Antibody substitutions against a GYD domain-containing protein

The target, a GYD domain-containing protein from a Chloroflexota bacterium: MPVYVSLINLTDQGAKSIKDDPARVRAASRIAEREGCKMLAEWWTMGPYDAIMITEAPDDETINRFLLGAARQGNIRTVTLRAFTPDEIANILARLE

The starting antibody Fv, numbered sequentially along each chain: VH: EVQLVESGGGLVQPGGSLRLSCAASGFKSRYLDSHWVRQAPGKGLEWVGLIKPFTLQTIYDPKFQDRATISADNSKNTAYLQMNSLRAEDTAVYYCAREYKGNLEYWGQGTLVTVSS VL: DIQMTQSPSSLSASVGDRVTITCRASRDIEDFLNWYQQKPGKAPKVLIYYADELAEGVPSRFSGSGSGTDYTLTISSLQPEDFATYYCLQDLDYTYTFGQGTKVEIK

Structure prediction before any mutation:
Amino acid sequence: MPVYVSLINLTDQGAKSIKDDPARVRAASRIAEREGCKMLAEWWTMGPYDAIMITEAPDDETINRFLLGAARQGNIRTVTLRAFTPDEIANILARLE
Amino acid sequence: EVQLVESGGGLVQPGGSLRLSCAASGFKSRYLDSHWVRQAPGKGLEWVGLIKPFTLQTIYDPKFQDRATISADNSKNTAYLQMNSLRAEDTAVYYCAREYKGNLEYWGQGTLVTVSS
Amino acid sequence: DIQMTQSPSSLSASVGDRVTITCRASRDIEDFLNWYQQKPGKAPKVLIYYADELAEGVPSRFSGSGSGTDYTLTISSLQPEDFATYYCLQDLDYTYTFGQGTKVEIK
Repeated sequence: MPVYVSLINLTDQGAKSIKDDPARVRAASRIAEREGCKMLAEWWTMGPYDAIMITEAPDDETINRFLLGAARQGNIRTVTLRAFTPDEIANILARLE
Repeated sequence: EVQLVESGGGLVQPGGSLRLSCAASGFKSRYLDSHWVRQAPGKGLEWVGLIKPFTLQTIYDPKFQDRATISADNSKNTAYLQMNSLRAEDTAVYYCAREYKGNLEYWGQGTLVTVSS
Repeated sequence: DIQMTQSPSSLSASVGDRVTITCRASRDIEDFLNWYQQKPGKAPKVLIYYADELAEGVPSRFSGSGSGTDYTLTISSLQPEDFATYYCLQDLDYTYTFGQGTKVEIK
């Protein structure tokens, strides 16, 4: 299954209600699992992003539906990267001519 | 075809240790959380703990936290349960399970551990 | 530490009867409640997850309901193959607790 890395910033709304963020993450994890996604890790960060989330999902449509559902709540904005594991990158490189 | 196979059960002396393995095959995801659940003869199901294979984070029922260690070898798609200081009450069938879509969807057949002199 | 109290501990019923099994949690578990069936000598099998969602391949005579601290498994018309022990499982916050089980015996 594909793995995705989401770089997350809180919106003004999300930051004002930051004490609710653990509950929001728990609710998001529940929704993700029902869609066939798995939240593999989440960390709250300091610097240019407020959090990082790593998610396994069946395909791009599924992860995008989850991310849009989360964004419509108005608490976060995301930049999402499709990631390749060491095994996946090794397979890609083995076919490189 | 998805399979979970437990191994490492058998007869153990009191005060001894066990190490159980749960080998997985046929799964598309390598990151499904692995659980250990046991059942003493004639008794109910008892959750022992889990490992999250991506972070290797472990979570235990407090009852087992001081004598159980769950680990994983992701290259072999295998989870392990180590238990120390075994007592007669640890006699049980030990199941491994993999979590999928928020439930314990996949189960092995179980391996019996008997703790007796 | 979330405690799960399952009721009754056993019951006997006839084929065709409506059977109801309950679980009560020590606190709100937010529908993170699953139901499992176990036949003698077999590994458990999931019936219901997230309180009321039927697992794939499970007959529609099984249903789940409830919220908060009180959850119910219902078998609308008991069949001979439903002789088994049933367990609830809470999985809020990835700390897992089984109920003690309900043995269903068919008369």

All structures and binding effects here are computed, not observed in experiments.

1. Q: In the starting design, our first reference, heavy-chain Y31 packs on target L40, heavy-chain F54 on target L40, A41 and I54, and light-chain Y50 on target R30 and R34. Would heavy-chain Y31→H/F54→S with light-chain Y50→F improve, impair or maintain predicted binding? A: It is predicted to impair binding greatly. No reliable pose emerges, though smaller, more polar side chains plausibly suit that hydrophobic patch poorly.

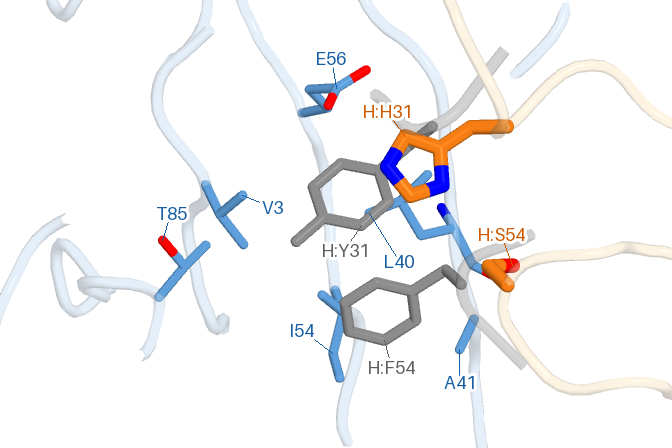
Heavy-chain Y31→H/F54→S near target L40, A41 and I54, with old side chains gray, new ones orange and target residues blue. These views use one predicted model apiece and draw its polar contacts as dashes; the text counts only contacts that most of the models share.

2. Q: Light-chain L92, in CDR-L3, makes no stable target contact. Does L92→D gain or lose affinity? A: Neither; predicted affinity is about unchanged, and the reference stays. The aspartate only grazes target R26, perhaps too lightly for its charge to matter.

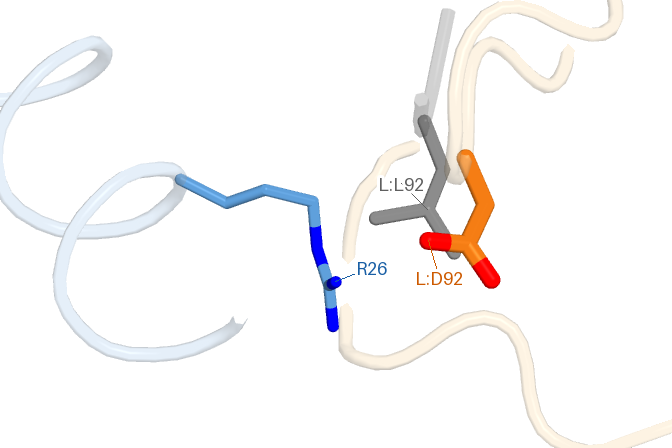
Light-chain L92→D near target R26.

3. Q: Light-chain F32 rests on target R30, Y94 hydrogen-bonds to target S29, and L92 has no steady partner. What does light-chain F32→Y/L92→D/Y94→E do to the complex? A: It strengthens the modelled complex and becomes the reference. Y32 still rests on target R30, D92 brushes that arginine, and E94 gives up the hydrogen bond. Added negative charge may suit this arginine-bearing helix, but no one substitution can be credited.

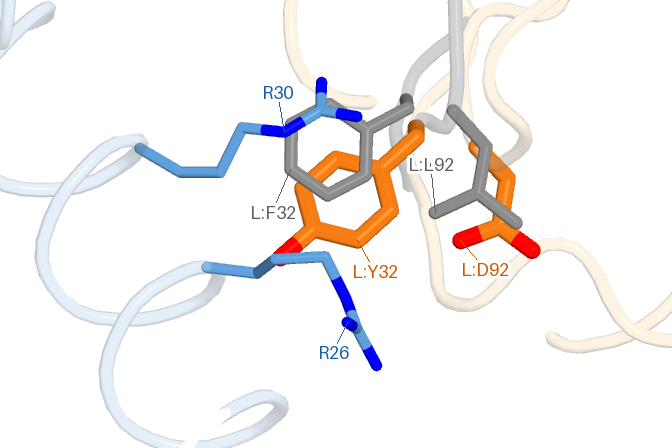
Light-chain F32→Y/L92→D beside target R26 and R30.

4. Q: Heavy-chain E99 lies near the like-charged target E33, heavy-chain Y100 skims target G36, and light-chain Y32 packs on target R30. Does heavy-chain E99→D/Y100→F with light-chain Y32→L retain, exceed or fall short of the reference's binding? A: It roughly retains predicted binding and is not adopted. Each new residue repeats its predecessor's contact, so the likely repulsion between two acids persists.

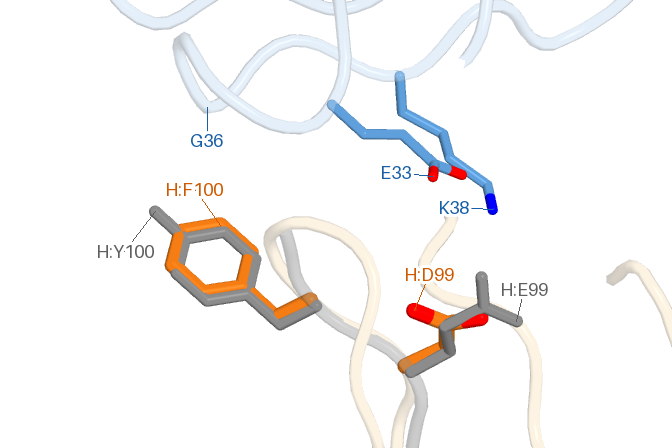
Heavy-chain E99→D/Y100→F near target E33, G36 and K38.

5. Q: Heavy-chain E99, in CDR-H3, still faces target E33. Would E99→R improve, impair or maintain predicted binding? A: It is predicted to improve binding, and is carried forward. The arginine packs against target E33 and forms a salt bridge with it. Turning repulsion into attraction apparently outweighs having the positive target R30 nearby.

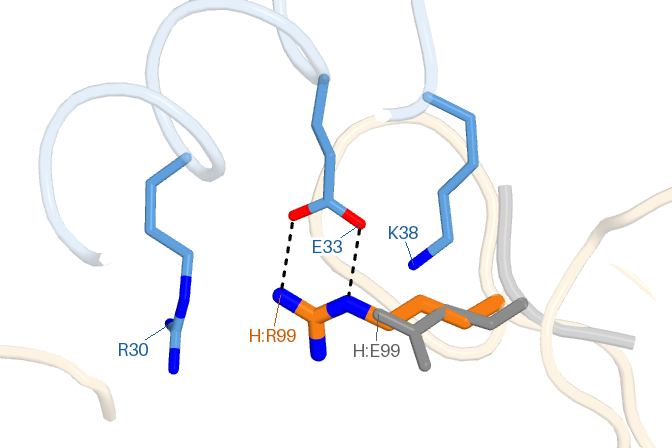
Heavy-chain E99→R among target R30, E33 and K38.

6. Q: Heavy-chain K101 lies against target G36, in a loop. Does K101→Q gain or lose affinity? A: It loses predicted affinity and is dropped. Glutamine hydrogen-bonds to the backbone of target R34, which seemingly cannot replace the lysine's packing or positive charge.

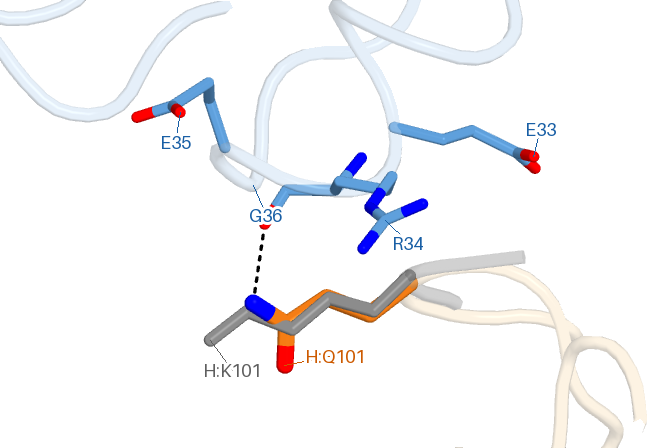
Heavy-chain K101→Q beside target R34 and G36.

7. Q: Heavy-chain F54 covers target L40, A41 and I54, Y100 packs on target G36, and G102 just reaches target E33. What does heavy-chain F54→S/Y100→E/G102→Q do to the complex? A: It greatly weakens the modelled complex. S54 keeps only target L40, E100 brings an acid near target E33, and Q102 presses on target E33 and R34, while heavy-chain R99 stops packing on E33. New hydrogen bonds from S54 and Q102 apparently cannot offset the lost packing.

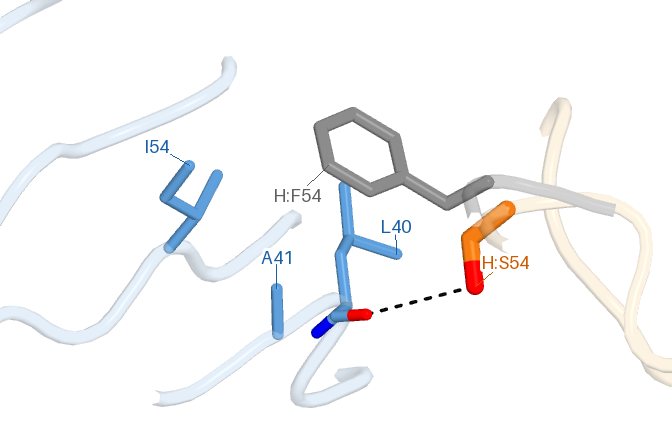
Heavy-chain F54→S near target L40, A41 and I54.

8. Q: Heavy-chain Y31 sits on target L40, light-chain Y32 sits on target R30, and light-chain Y50 now only grazes target R34. Does heavy-chain Y31→E with light-chain Y32→V/Y50→F retain, exceed or fall short of the reference's binding? A: It falls far short in the prediction. V32 and F50 both pack on the target, but E31 puts an acid against target L40 and E56, a plausible mismatch with both. Heavy-chain R30 also loses its backbone hydrogen bond to target E56.

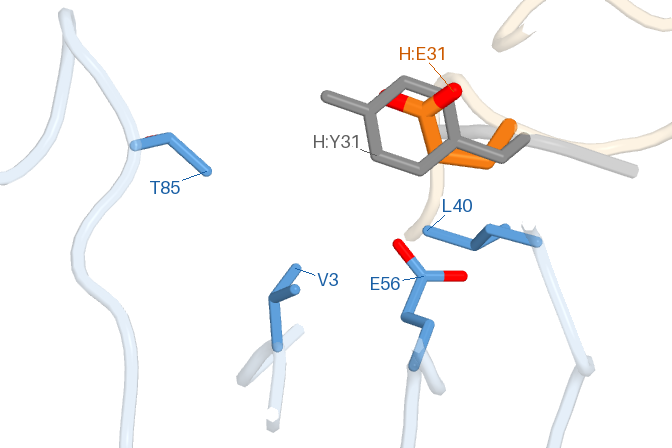
Heavy-chain Y31→E near target L40 and E56.

9. Q: Heavy-chain E105, at the end of CDR-H3, has no lasting target contact. Would E105→K improve, impair or maintain predicted binding? A: It is expected to roughly maintain binding, leaving the reference in place. The lysine finds no partner either, which may explain why reversing the charge matters so little.

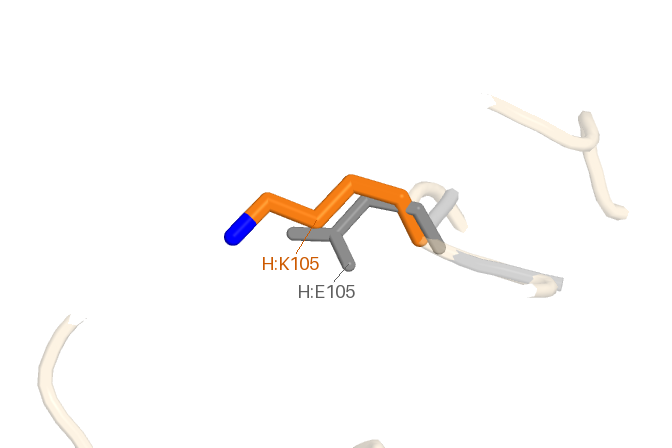
Heavy-chain E105→K, with no target residue close enough to draw.

10. Q: Heavy-chain K28 brushes target M1, heavy-chain R99 pairs with target E33, and light-chain Y32 packs on target R30. Does heavy-chain K28→T/R99→E with light-chain Y32→F gain or lose affinity? A: It loses much of its predicted affinity. T28 makes a backbone hydrogen bond with target M1 and F32 keeps its packing, but E99 again confronts target E33. Given step 5, the broken salt bridge probably contributes.

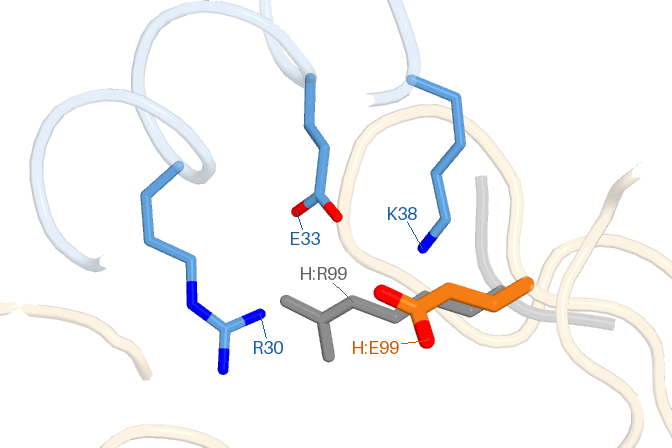
Heavy-chain R99→E among target R30, E33 and K38.

11. Q: Heavy-chain S29 touches target M1 and hydrogen-bonds to target E56, heavy-chain K101 meets target G36, and light-chain Y32 meets target R30. What does heavy-chain S29→Y/K101→N with light-chain Y32→E do to the complex? A: It is predicted to weaken it severely. Three contact sites change together and no trustworthy pose results, so the cause cannot be traced.

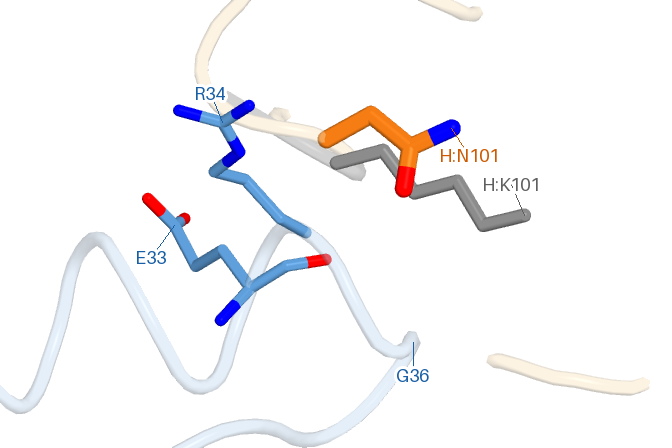
Heavy-chain K101→N laid onto the reference's pose, near target E33, R34 and G36.

12. Q: Heavy-chain S29 bonds to target E56, while Y31 and F54 share target L40. Does heavy-chain S29→Q/Y31→F/F54→G retain, exceed or fall short of the reference's binding? A: Its computed binding falls far short. F31 still packs on target L40, but Q29 lacks the hydrogen bond and G54 has no stable contact. Uncovering the hydrophobic patch is a likely cost.

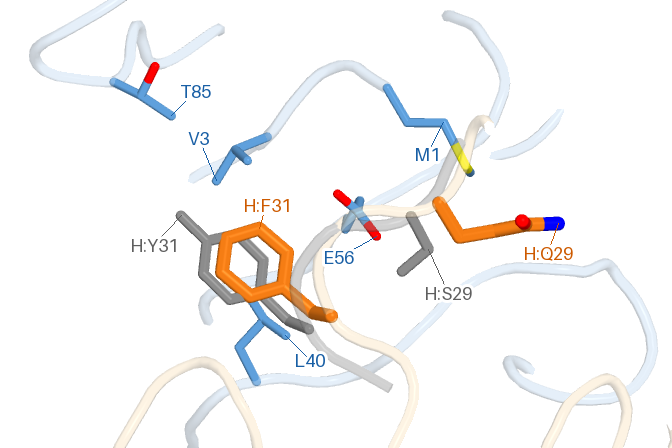
Heavy-chain S29→Q/Y31→F near target M1, L40 and E56.

13. Q: Heavy-chain N103 and E105 and light-chain T95 all lack steady target contacts. Would heavy-chain N103→Y/E105→K with light-chain T95→P improve, impair or maintain predicted binding? A: It is predicted to improve binding and becomes the reference. None of the new residues engages the target, so direct contacts do not explain this. Light-chain D92 gains backbone hydrogen bonds to target R26 and R30, while light-chain D91 loses a salt bridge with R30. The loops may have shifted, perhaps as proline stiffens CDR-L3.

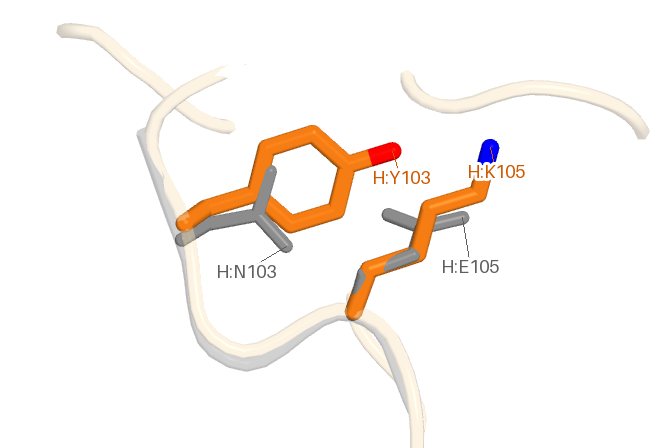
Heavy-chain N103→Y/E105→K, with no target residue close enough to draw.

14. Q: Light-chain Y32, in CDR-L1, lies against target R30. Does Y32→V gain or lose affinity? A: It loses predicted affinity and is set aside. Valine hardly reaches the arginine, and light-chain D91 loses its backbone hydrogen bond there, although light-chain D92 gains a salt bridge. Since leucine was tolerated in step 4, reach may matter more than an aromatic ring.

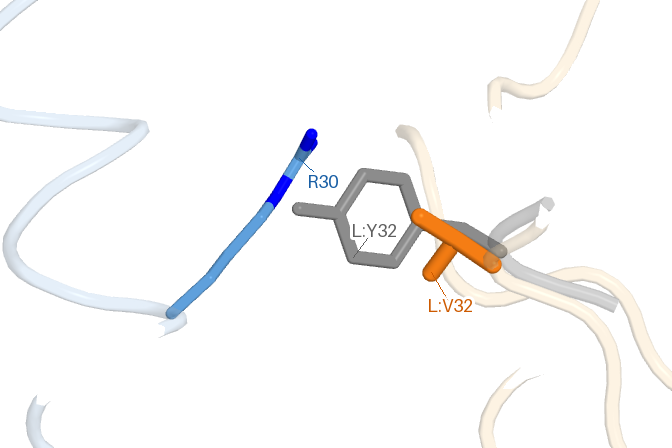
Light-chain Y32→V beside target R30.

15. Q: Heavy-chain Y31 packs on target L40, T55 skims target L40 and A41, and G102 skims target E33. What does heavy-chain Y31→H/T55→W/G102→K do to the complex? A: It sharply weakens the predicted complex. Without a credible pose, crowding by the tryptophan or lysine is only a guess.

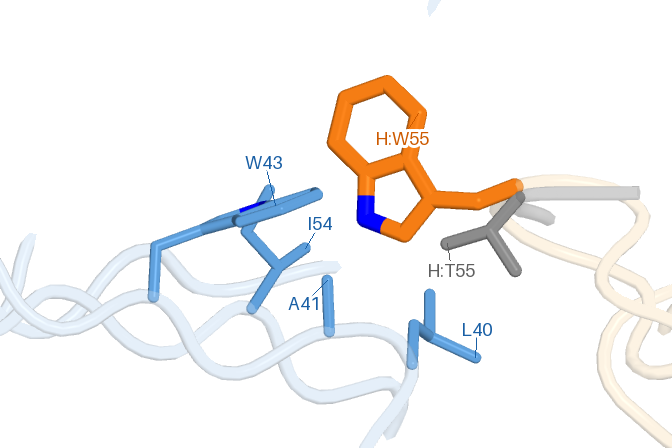
Heavy-chain T55→W laid onto the reference's pose, near target L40, A41 and W43.

16. Q: Heavy-chain S29 contacts target M1 and E56, Y31 contacts target L40, and G102 borders target E33. Does heavy-chain S29→A/Y31→N/G102→A retain, exceed or fall short of the reference's binding? A: It is expected to fall far short. The pose is too uncertain to read, though alanine cannot supply serine's side-chain hydrogen bond and asparagine offers little hydrophobic surface.

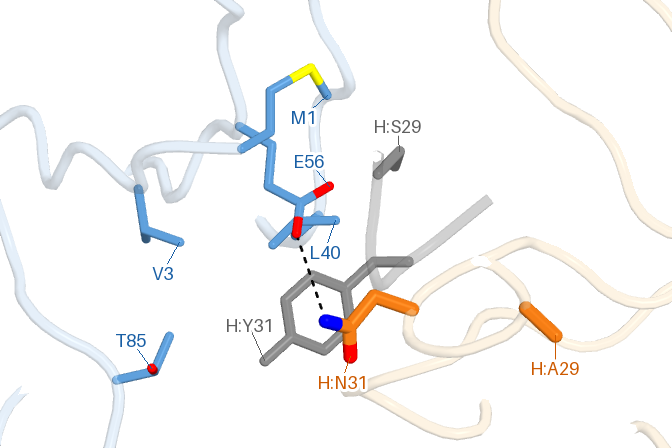
Heavy-chain S29→A/Y31→N near target M1, L40 and E56.

17. Q: Heavy-chain R99 forms a salt bridge with target E33, heavy-chain Y100 packs on target G36, and light-chain Y50 on target R34. Would heavy-chain R99→H/Y100→H with light-chain Y50→L improve, impair or maintain predicted binding? A: It is expected to impair binding. L50 preserves its contact, but the mostly neutral H99 offers target E33 only a hydrogen bond, and neither H100 nor heavy-chain K101 packs on target G36. Either loss could contribute.

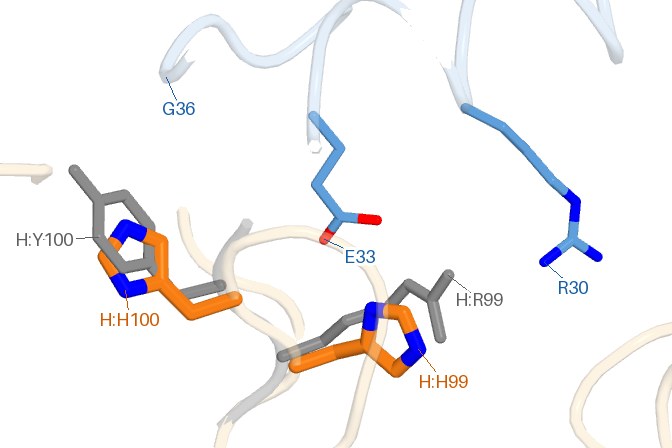
Heavy-chain R99→H/Y100→H near target R30, E33 and G36.

18. Q: Heavy-chain G102 makes only glancing contact with target E33. Does G102→H gain or lose affinity? A: It loses a great deal of predicted affinity. Histidine packs on target E33 while heavy-chain R99 ceases to, echoing step 7. A side chain here may crowd the arginine or distort a turn that needs glycine.

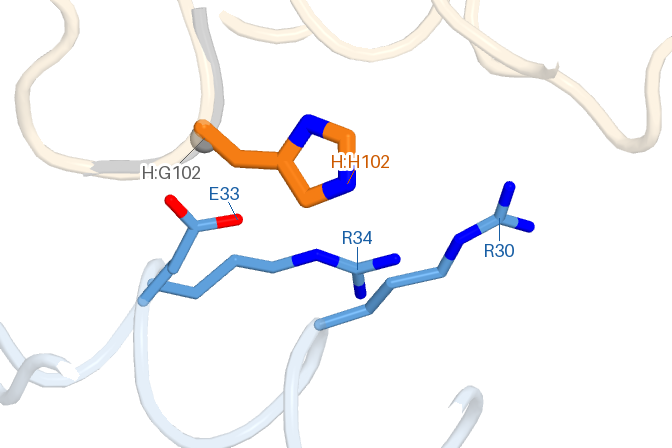
Heavy-chain G102→H beside target R30, E33 and R34.

The best design comes from step 13 and carries heavy-chain E99→R/N103→Y/E105→K and light-chain F32→Y/L92→D/Y94→E/T95→P. It is predicted to bind far better than the start, with a confidently modelled interface.

Its sequence: VH: EVQLVESGGGLVQPGGSLRLSCAASGFKSRYLDSHWVRQAPGKGLEWVGLIKPFTLQTIYDPKFQDRATISADNSKNTAYLQMNSLRAEDTAVYYCARRYKGYLKYWGQGTLVTVSS VL: DIQMTQSPSSLSASVGDRVTITCRASRDIEDYLNWYQQKPGKAPKVLIYYADELAEGVPSRFSGSGSGTDYTLTISSLQPEDFATYYCLQDDDEPYTFGQGTKVEIK

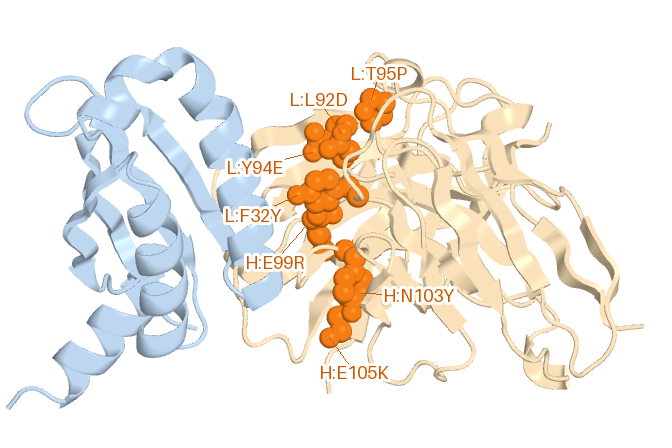
The whole final complex, with the target pale blue, the binder pale orange and side chains that differ from the start as orange spheres.

Against this target, the predictions favor aromatic cover for the strand residues L40, A41 and I54, supplied by heavy-chain Y31 and F54. Every variant replacing either fared far worse, though always alongside other substitutions. Nearby, heavy-chain S29 and the backbone of heavy-chain R30 hydrogen-bond to target E56, and heavy-chain D33 pairs with target K38.

Around the target's helix, they favor arginine at heavy-chain 99 for target E33, glycine at heavy-chain 102, and lysine at heavy-chain 101 joining Y100 on target G36. Target R26, R30 and R34 are met by the acidic light-chain D91 to D93, partly through backbone hydrogen bonds, and by large side chains at light-chain 32 and 50.

The predictions argue against an acid facing target E33, a short side chain at light-chain 32, added bulk at heavy-chain 102, and trading established packing for a new hydrogen bond.